The target is nucleoredoxin-like protein 2 from Limulus polyphemus.

Target sequence: MELIKETKLIKRDKSEVEAKEFLRNKDLVGFFFGNRSCPWCLGFTSYLDDIYLKLQKQGASFEVVLISSDDKEEAMFGYMDQMEIGWPAIPFNSDVRQKLIQLYDVQAIPALIVVKKDGTVVTKDGVEELEEKEVEAFSEWSR

Starting nanobody, numbered sequentially along the chain: EVQLVESGGGLVQAGGSLRLSCVASGIISEGNPLAWYRQPPGNERDWVATIYHSVGAYADSVKGRFTVSRDNAKNTLYLQMNSLEPEDTATYYCWDRYNDIWGQGTLVTVSS

Folding the sequences together gives this model.
């Protein structure tokens, strides 16, 4: 959490929000690592967004931030536009992208690292847990 | 060795419908996401739809027209394609995410 609190986040419409404000009072944050060229990432991104929207509708205290590993900024925004995701990304030119990959030892994509607001890691297996448990994964993460 | 075999492709007029099938040689667990991709002639392979349990996720270009489903008793993934357009012309592949295995593909041609 300390790596991200002083950065801006960028939405697919290219508007910016302060990360500390976007994440204020959120119990859980999902760091989603993916890119446009990964076959698994496209389908999972759509699925994650559907679950995210369901959780938001239920008033869940959960936010998602994209960490793109795309090789061009245009590819990152193309990915966000293609998937119509409603959650923001780490800016393409920010060194925070690589720092988060290193911090969580992300070896393969897609990856979803779920953390509490204090930075405690709840799971590094969020992708598999959502695939298995759908919205019930959030209930387990919240315990 | 797990194998995936697609079928149901063919020539269809714009506005028509086709149903593709993908049969797996092994047992497919409900938690194993299965997907359809397509490769238009001369282009890259594009994601079409993925099914997670009974929930389908779709590319914007096919939302409302295509429906993905699965019959785990038959180890079969389906793609119902309605309101087909010439832009849907492609070789369609199924993908087993957990085994990282692709089928050989089935050709769909949509004539104007």
């Amino acid at each position: 959490m300390e790596l991200i609190k002083e950065t801006k986040l960028i939405k697919r419409d290219k508007s910016e929000v302060e990360a500390k404000e976007f994440l204020r009072n959120k119990d859980l944050v999902g760091f989603f690592f993916g890119n446009r060229s990964c076959p698994w990432c496209l389908g999972f991104t759509s699925y994650l967004d559907d679950i995210y929207l369901k959780l938001q509708k239920q008033g869940a205290s959960f936010e998602v931030v994209l960490i793109s590993s795309d090789d061009k900024e245009e590819a990152m925004f193309g990915y966000m536009d293609q998937m119509e995701i409603g959650w923001p990304a780490i800016p393409f030119n920010s060194d925070v992208r690589q720092k988060l990959i290193q911090l969580y030892d992300v070896q393969a994509i897609p990856a979803l690292i779920v953390v509490k607001k204090d930075g405690t890691v709840v799971t590094k297996d969020g992708v598999e847990e959502l695939e298995e448990k759908e919205v019930e994964a959030f209930s387990e993460w919240s315990r | 060795e797990v194998q995936l075999v697609e079928s149901g492709g063919g020539l269809v007029q714009a506005g028509g419908s086709l149903r593709l099938s993908c049969v797996a040689s092994g047992i497919i667990s409900e938690g194993n996401p299965l997907a359809w991709y397509r490769q238009p002639p001369g282009n890259e392979r594009d994601w079409v739809a993925t099914i997670y349990h009974s929930v389908g996720a779709y590319a914007d270009s096919v939302k409302g027209r295509f429906t993905v489903s699965r019959d785990n008793a038959k180890n079969t993934l389906y793609l119902q394609m309605n309101s087909l357009e010439p832009e849907d012309t492609a070789t369609y592949y199924c993908w087993d995410r957990y085994n990282d295995i692709w089928g050989q593909g089935t050709l769909v041609t949509v004539s104007s």

Every structure and outcome here is computed, and none comes from a binding experiment.

## Step 1: Val55His

Problem: The binder's Val55, in the CDR2 loop, only grazes target Tyr47. What does Val55His do?

Solution: It ranks higher and becomes the working design. His55 rests against target Tyr47 and Asp50, probably because its polar ring reaches farther than valine and suits both an aromatic and an acidic neighbor.

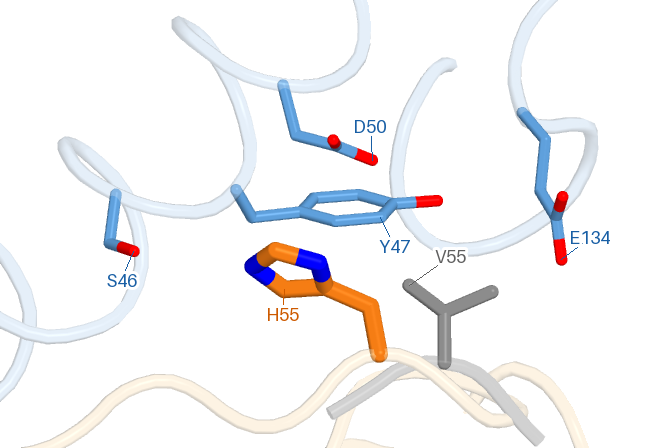
Val55His, with the old side chain gray, the new one orange, and target Ser46, Tyr47, Asp50 and Glu134 blue. In every panel, a dashed line is a polar contact in that particular model; the text goes by what most predictions agree on, which may be fewer bonds.

## Step 2: Tyr52Leu

Problem: Tyr52 in CDR2 touches target Gly43, Phe44, Tyr47 and Glu131, and hydrogen-bonds to the Phe44 backbone. How does Tyr52Leu fare?

Solution: The ranking is about level, so tyrosine stays. Leucine keeps only the Tyr47 and Glu131 contacts, but binder Pro33 and Thr50 now meet target Trp40, which may compensate.

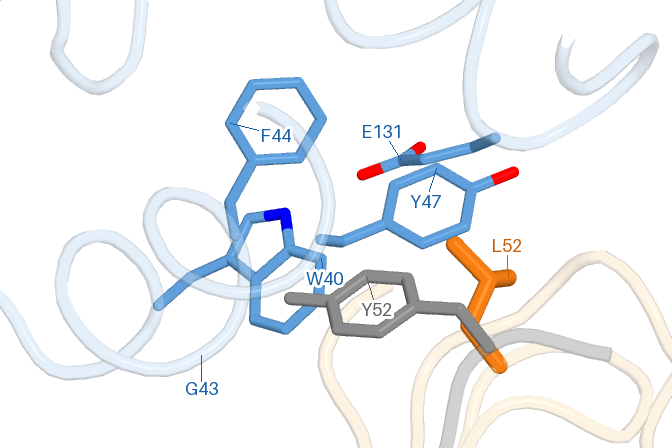
Tyr52Leu with target Trp40, Gly43, Phe44, Tyr47 and Glu131.

## Step 3: Trp95Met

Problem: Trp95 in CDR3 lies against target Trp40. What follows from Trp95Met?

Solution: A predicted gain, and the swap joins His55 in the working design. Methionine only brushes Trp40, while binder Ala35 and Thr50 gain contact with it. A slimmer side chain may let the target's ring settle closer.

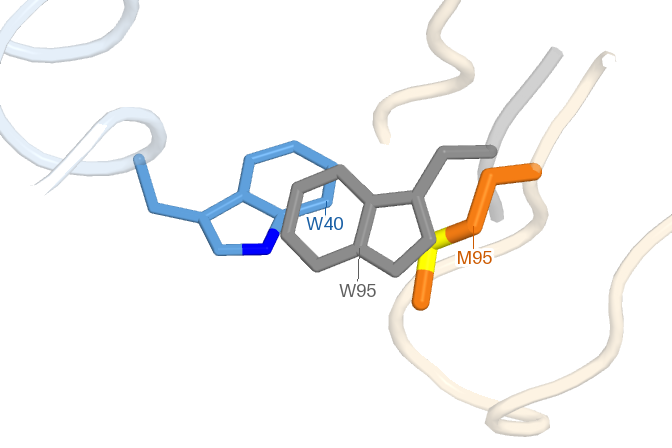
Trp95Met beside target Trp40.

## Step 4: Arg97Trp

Problem: Arg97 in CDR3 leans on target Trp40 and forms a salt bridge with target Glu131. Does Arg97Trp help or hurt?

Solution: It ranks far lower and is dropped. No reliable binding pose emerges, plausibly because the bulky, neutral ring cannot replace the salt bridge.

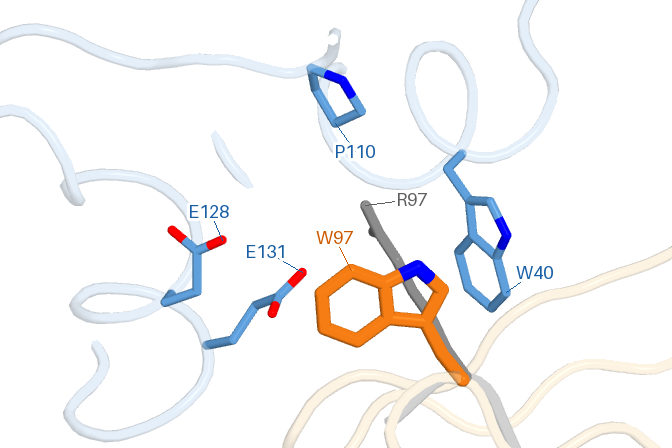
Arg97Trp laid onto the earlier pose, with target Trp40, Pro110, Glu128 and Glu131.

## Step 5: Gly31Arg

Problem: Gly31 in CDR1 skims target Glu131 and Glu132. What happens with Gly31Arg?

Solution: The predicted loss is large, so glycine stays. Arginine contacts Glu132, but binder Ala35 and Thr50 leave target Trp40. Despite the complementary charge, fitting a side chain here seems to disturb packing elsewhere.

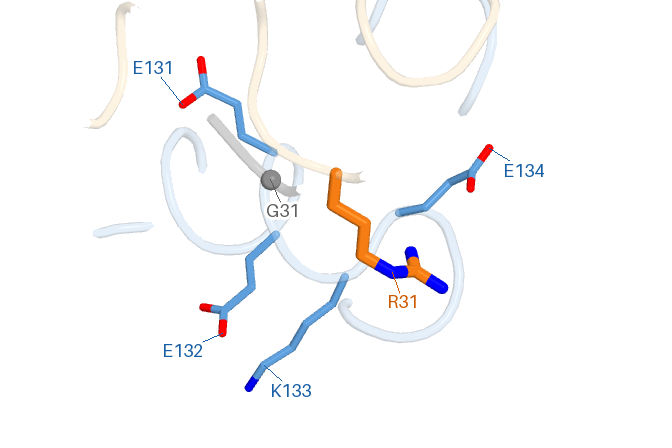
Gly31Arg near target Glu131, Glu132, Lys133 and Glu134.

## Step 6: Gly56Asp

Problem: Gly56 in CDR2 makes only glancing contact with target Ser46. Where does Gly56Asp rank?

Solution: Far lower, and it is discarded. The binder cannot be placed with confidence, leaving no contacts to interpret. The loop may need glycine's small size or backbone freedom.

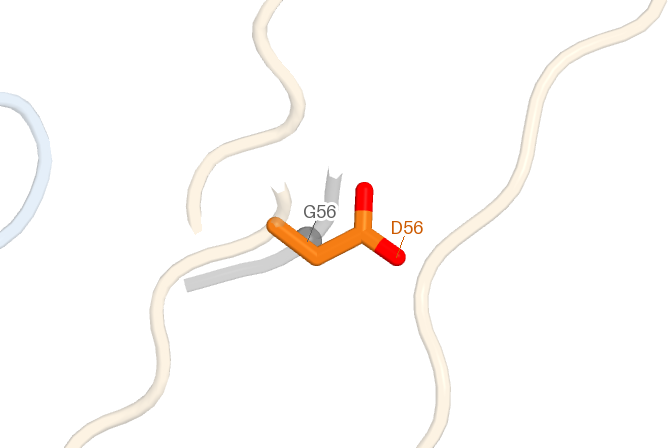
Gly56Asp overlaid on the earlier pose, with no target residue near enough to draw.

## Step 7: Pro33Asn

Problem: Pro33 in CDR1 sits against target Trp40 and Glu131. What is the effect of Pro33Asn?

Solution: A large predicted loss leaves the working design unchanged. The pose becomes uncertain, perhaps because proline supplies a rigid backbone and a nonpolar surface that asparagine lacks.

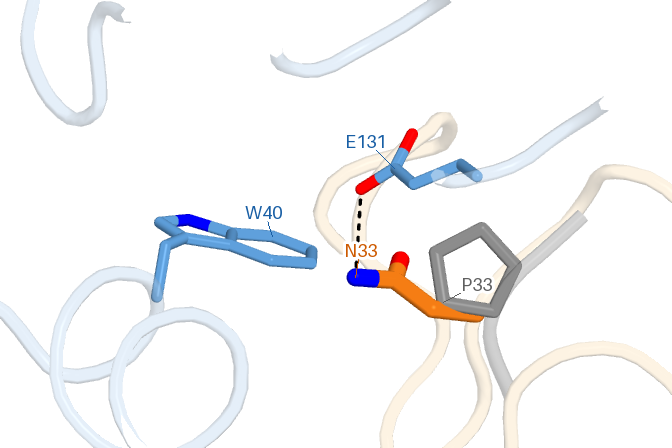
Pro33Asn with target Trp40 and Glu131.

## Step 8: Tyr52Lys

Problem: Binder Tyr52 still spans target Gly43, Phe44, Tyr47 and Glu131, with its hydrogen bond to the Phe44 backbone. How does Tyr52Lys compare?

Solution: It ranks far lower, has no dependable pose and is set aside. Since leucine is tolerated, the likely trouble is putting a charge where hydrophobic packing is needed, even with a glutamate nearby.

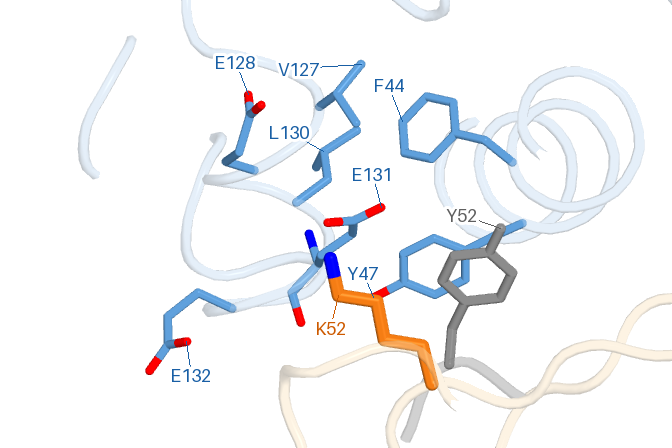
Tyr52Lys laid onto the earlier pose, among target residues including Phe44, Tyr47 and Glu131.

## Step 9: His55Leu

Problem: In the working design, His55 touches target Ser46, Tyr47 and Asp50 and hydrogen-bonds to Ser46. What does His55Leu bring?

Solution: A large predicted loss, so histidine remains. Leucine touches only Tyr47. Like valine, it has no polar group to offer Ser46 or Asp50, which probably explains the preference for histidine.

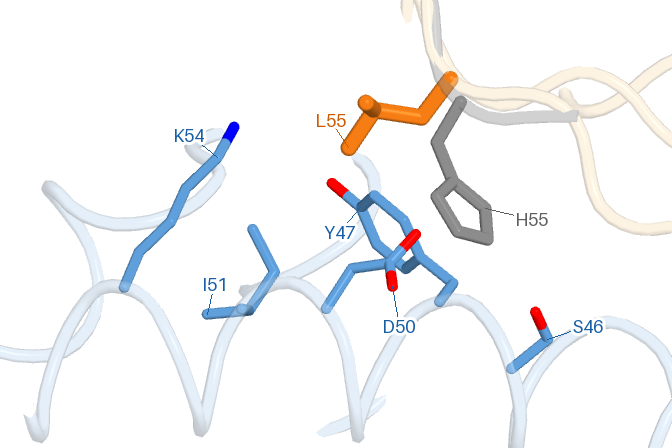
His55Leu with target Ser46, Tyr47, Asp50, Ile51 and Lys54.

## Step 10: Arg97Ser

Problem: Binder Arg97 contacts target Trp40 and pairs with target Glu131. What if Arg97Ser makes it small and polar?

Solution: The variant ranks far lower and is not kept. Its placement is unreliable, and serine presumably lacks both the reach for Trp40 and the charge for Glu131.

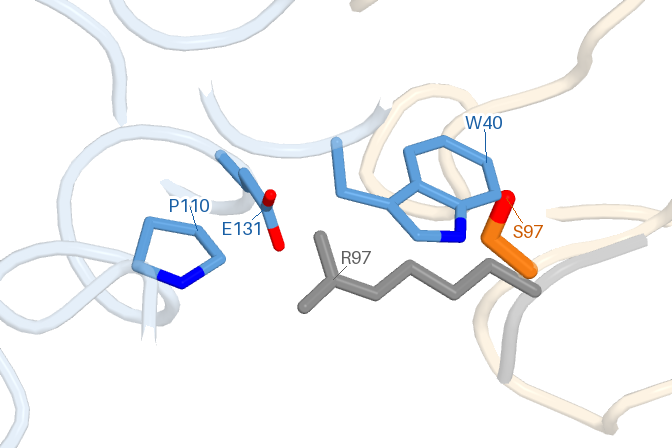
Arg97Ser overlaid on the earlier pose, with target Trp40, Pro110 and Glu131.

## Step 11: Gly56Arg

Problem: Binder Gly56 just reaches target Ser46. How does a positive charge, Gly56Arg, fare?

Solution: Glycine stays, as the predicted loss is large. No trustworthy pose is found. With both charges disfavored, crowding or loop shape is a likelier cause than the sign of the charge.

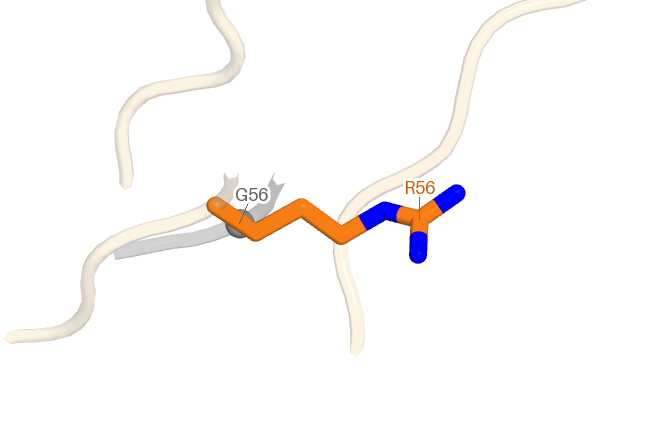
Gly56Arg laid onto the earlier pose, with no target residue within drawing range.

## Step 12: Arg97Lys

Problem: Arg97Lys changes the charged tip of the binder side chain that meets target Trp40 and Glu131. What is the result?

Solution: It ranks far higher and becomes the working design. Lysine keeps both the Trp40 packing and the Glu131 salt bridge. Its smaller tip may fit more easily, but these unchanged contacts do not explain the gain.

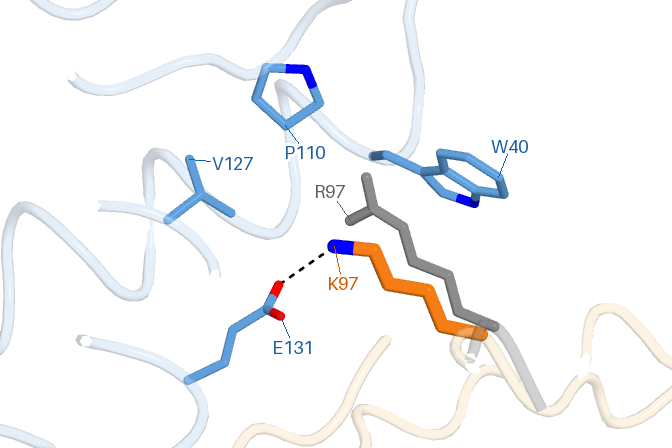
Arg97Lys with target Trp40, Pro110, Val127 and Glu131.

## Step 13: Gly56Ala

Problem: Binder Gly56 still grazes target Ser46. What does adding a methyl group, Gly56Ala, do?

Solution: It brings a large predicted loss and is dropped. Alanine finds no consistent target contact. Binder His53 loses hydrogen bonds to target Glu134 and the Glu131 backbone, and binder Trp47 leaves target Pro39. New hydrogen bonds, from binder Tyr37 to the Pro39 backbone and binder Ser54 to Glu134, apparently cannot compensate. Even a methyl seems to shift the interface.

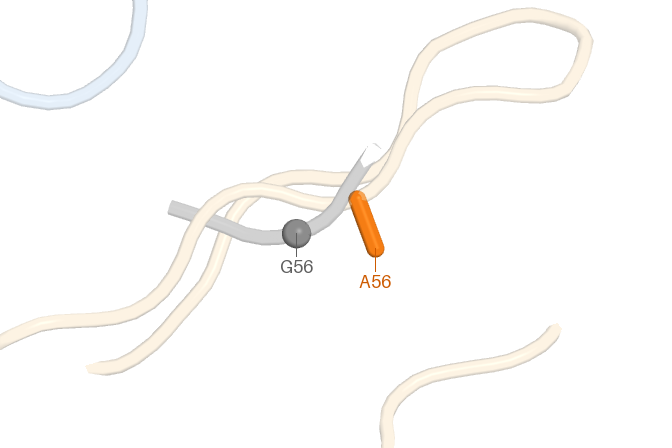
Gly56Ala, with no target residue close enough to show.

## Step 14: Pro33Asn

Problem: With Lys97 in the binder, its Pro33 rests on target Glu131 alone. How does Pro33Asn fare in this setting?

Solution: Again it ranks far lower, without a credible pose, and proline stays. This suggests that proline matters for more than touching target Trp40, possibly by shaping CDR1.

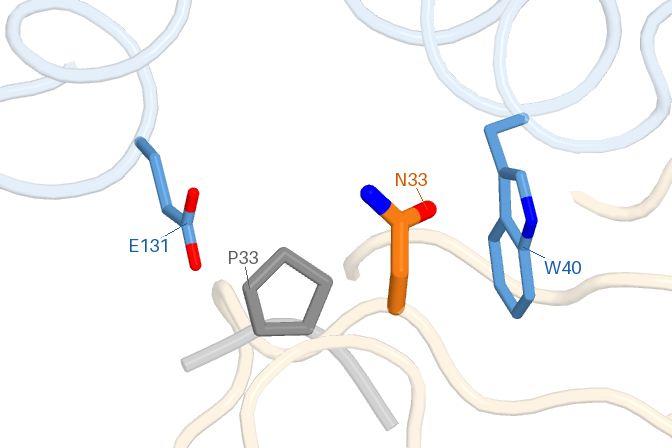
Pro33Asn beside target Trp40 and Glu131.

## Step 15: Gly31Thr

Problem: Binder Gly31 lightly touches target Glu131 and Glu132. Where does Gly31Thr rank?

Solution: Far lower, so the working design stands. Threonine contacts Glu132, and binder Tyr37 and His55 gain hydrogen bonds to the target's Pro39 backbone and Asp50, respectively. However, binder His53 loses its bonds to target Glu134 and the Glu131 backbone, and binder Trp47 parts from Pro39. These losses probably outweigh the additions.

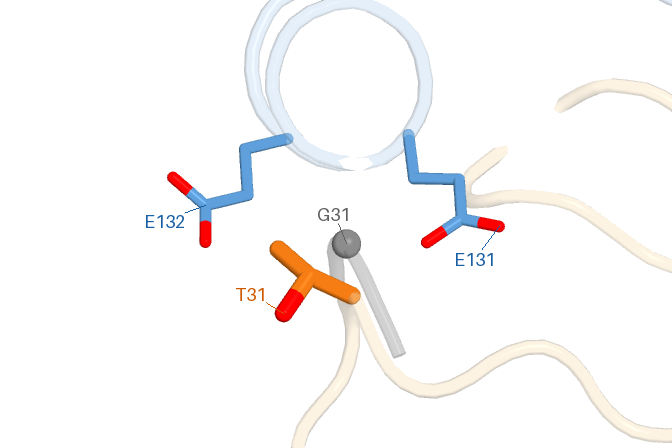
Gly31Thr with target Glu131 and Glu132.

## Step 16: Gly31Asn

Problem: Gly31Asn puts an amide where the binder's glycine brushes target Glu131 and Glu132. What happens?

Solution: The swap is a large predicted loss and is discarded. Asparagine meets Glu132, and binder Tyr37 and His55 gain the same bonds as with threonine. Binder Trp47 loses target Pro39, while binder His53 and His55 lose hydrogen bonds to target Glu134 and the Ser46 backbone, respectively. Binder Asp60 also nears the like-charged target Glu84. All the side chains tried here seem to buy a local contact by unsettling others.

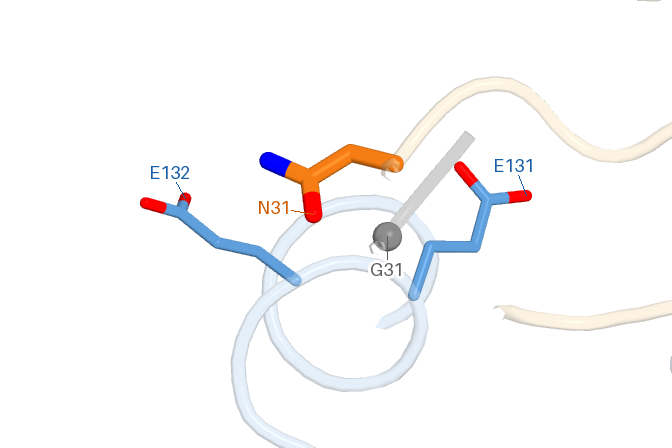
Gly31Asn with target Glu131 and Glu132.

## What the predictions favor

The best design carries Val55His/Trp95Met/Arg97Lys. It ranks far higher than the start, and its interface is predicted with confidence.

Final sequence: EVQLVESGGGLVQAGGSLRLSCVASGIISEGNPLAWYRQPPGNERDWVATIYHSHGAYADSVKGRFTVSRDNAKNTLYLQMNSLEPEDTATYYCMDKYNDIWGQGTLVTVSS

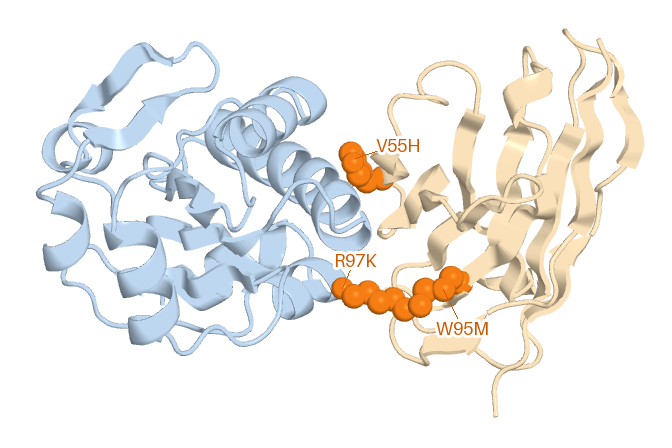
The final complex, with the target pale blue, the binder pale orange and the changed side chains as orange spheres.

The modelled binder grips a mostly helical surface. Around target Trp40, the predictions favor methionine over tryptophan at binder position 95, and a long, positive side chain at 97, preferably lysine, that also pairs with target Glu131. Near target Tyr47, they favor an uncharged packing residue at binder position 52, tyrosine or leucine, and histidine at 55 to reach target Ser46 and Asp50.

Binder His53 hydrogen-bonds to the target's acidic stretch from Glu131 to Glu134, binder Tyr98 bonds to Glu131, and framework Tyr37 and Trp47 cover target Pro39, though no swap tests these positions.

The predictions also favor keeping the binder's Gly31, Pro33 and Gly56. They argue against lysine at 52, a purely hydrophobic residue at 55, a neutral one at 97, and adding side chains at either glycine, even when that creates a new contact.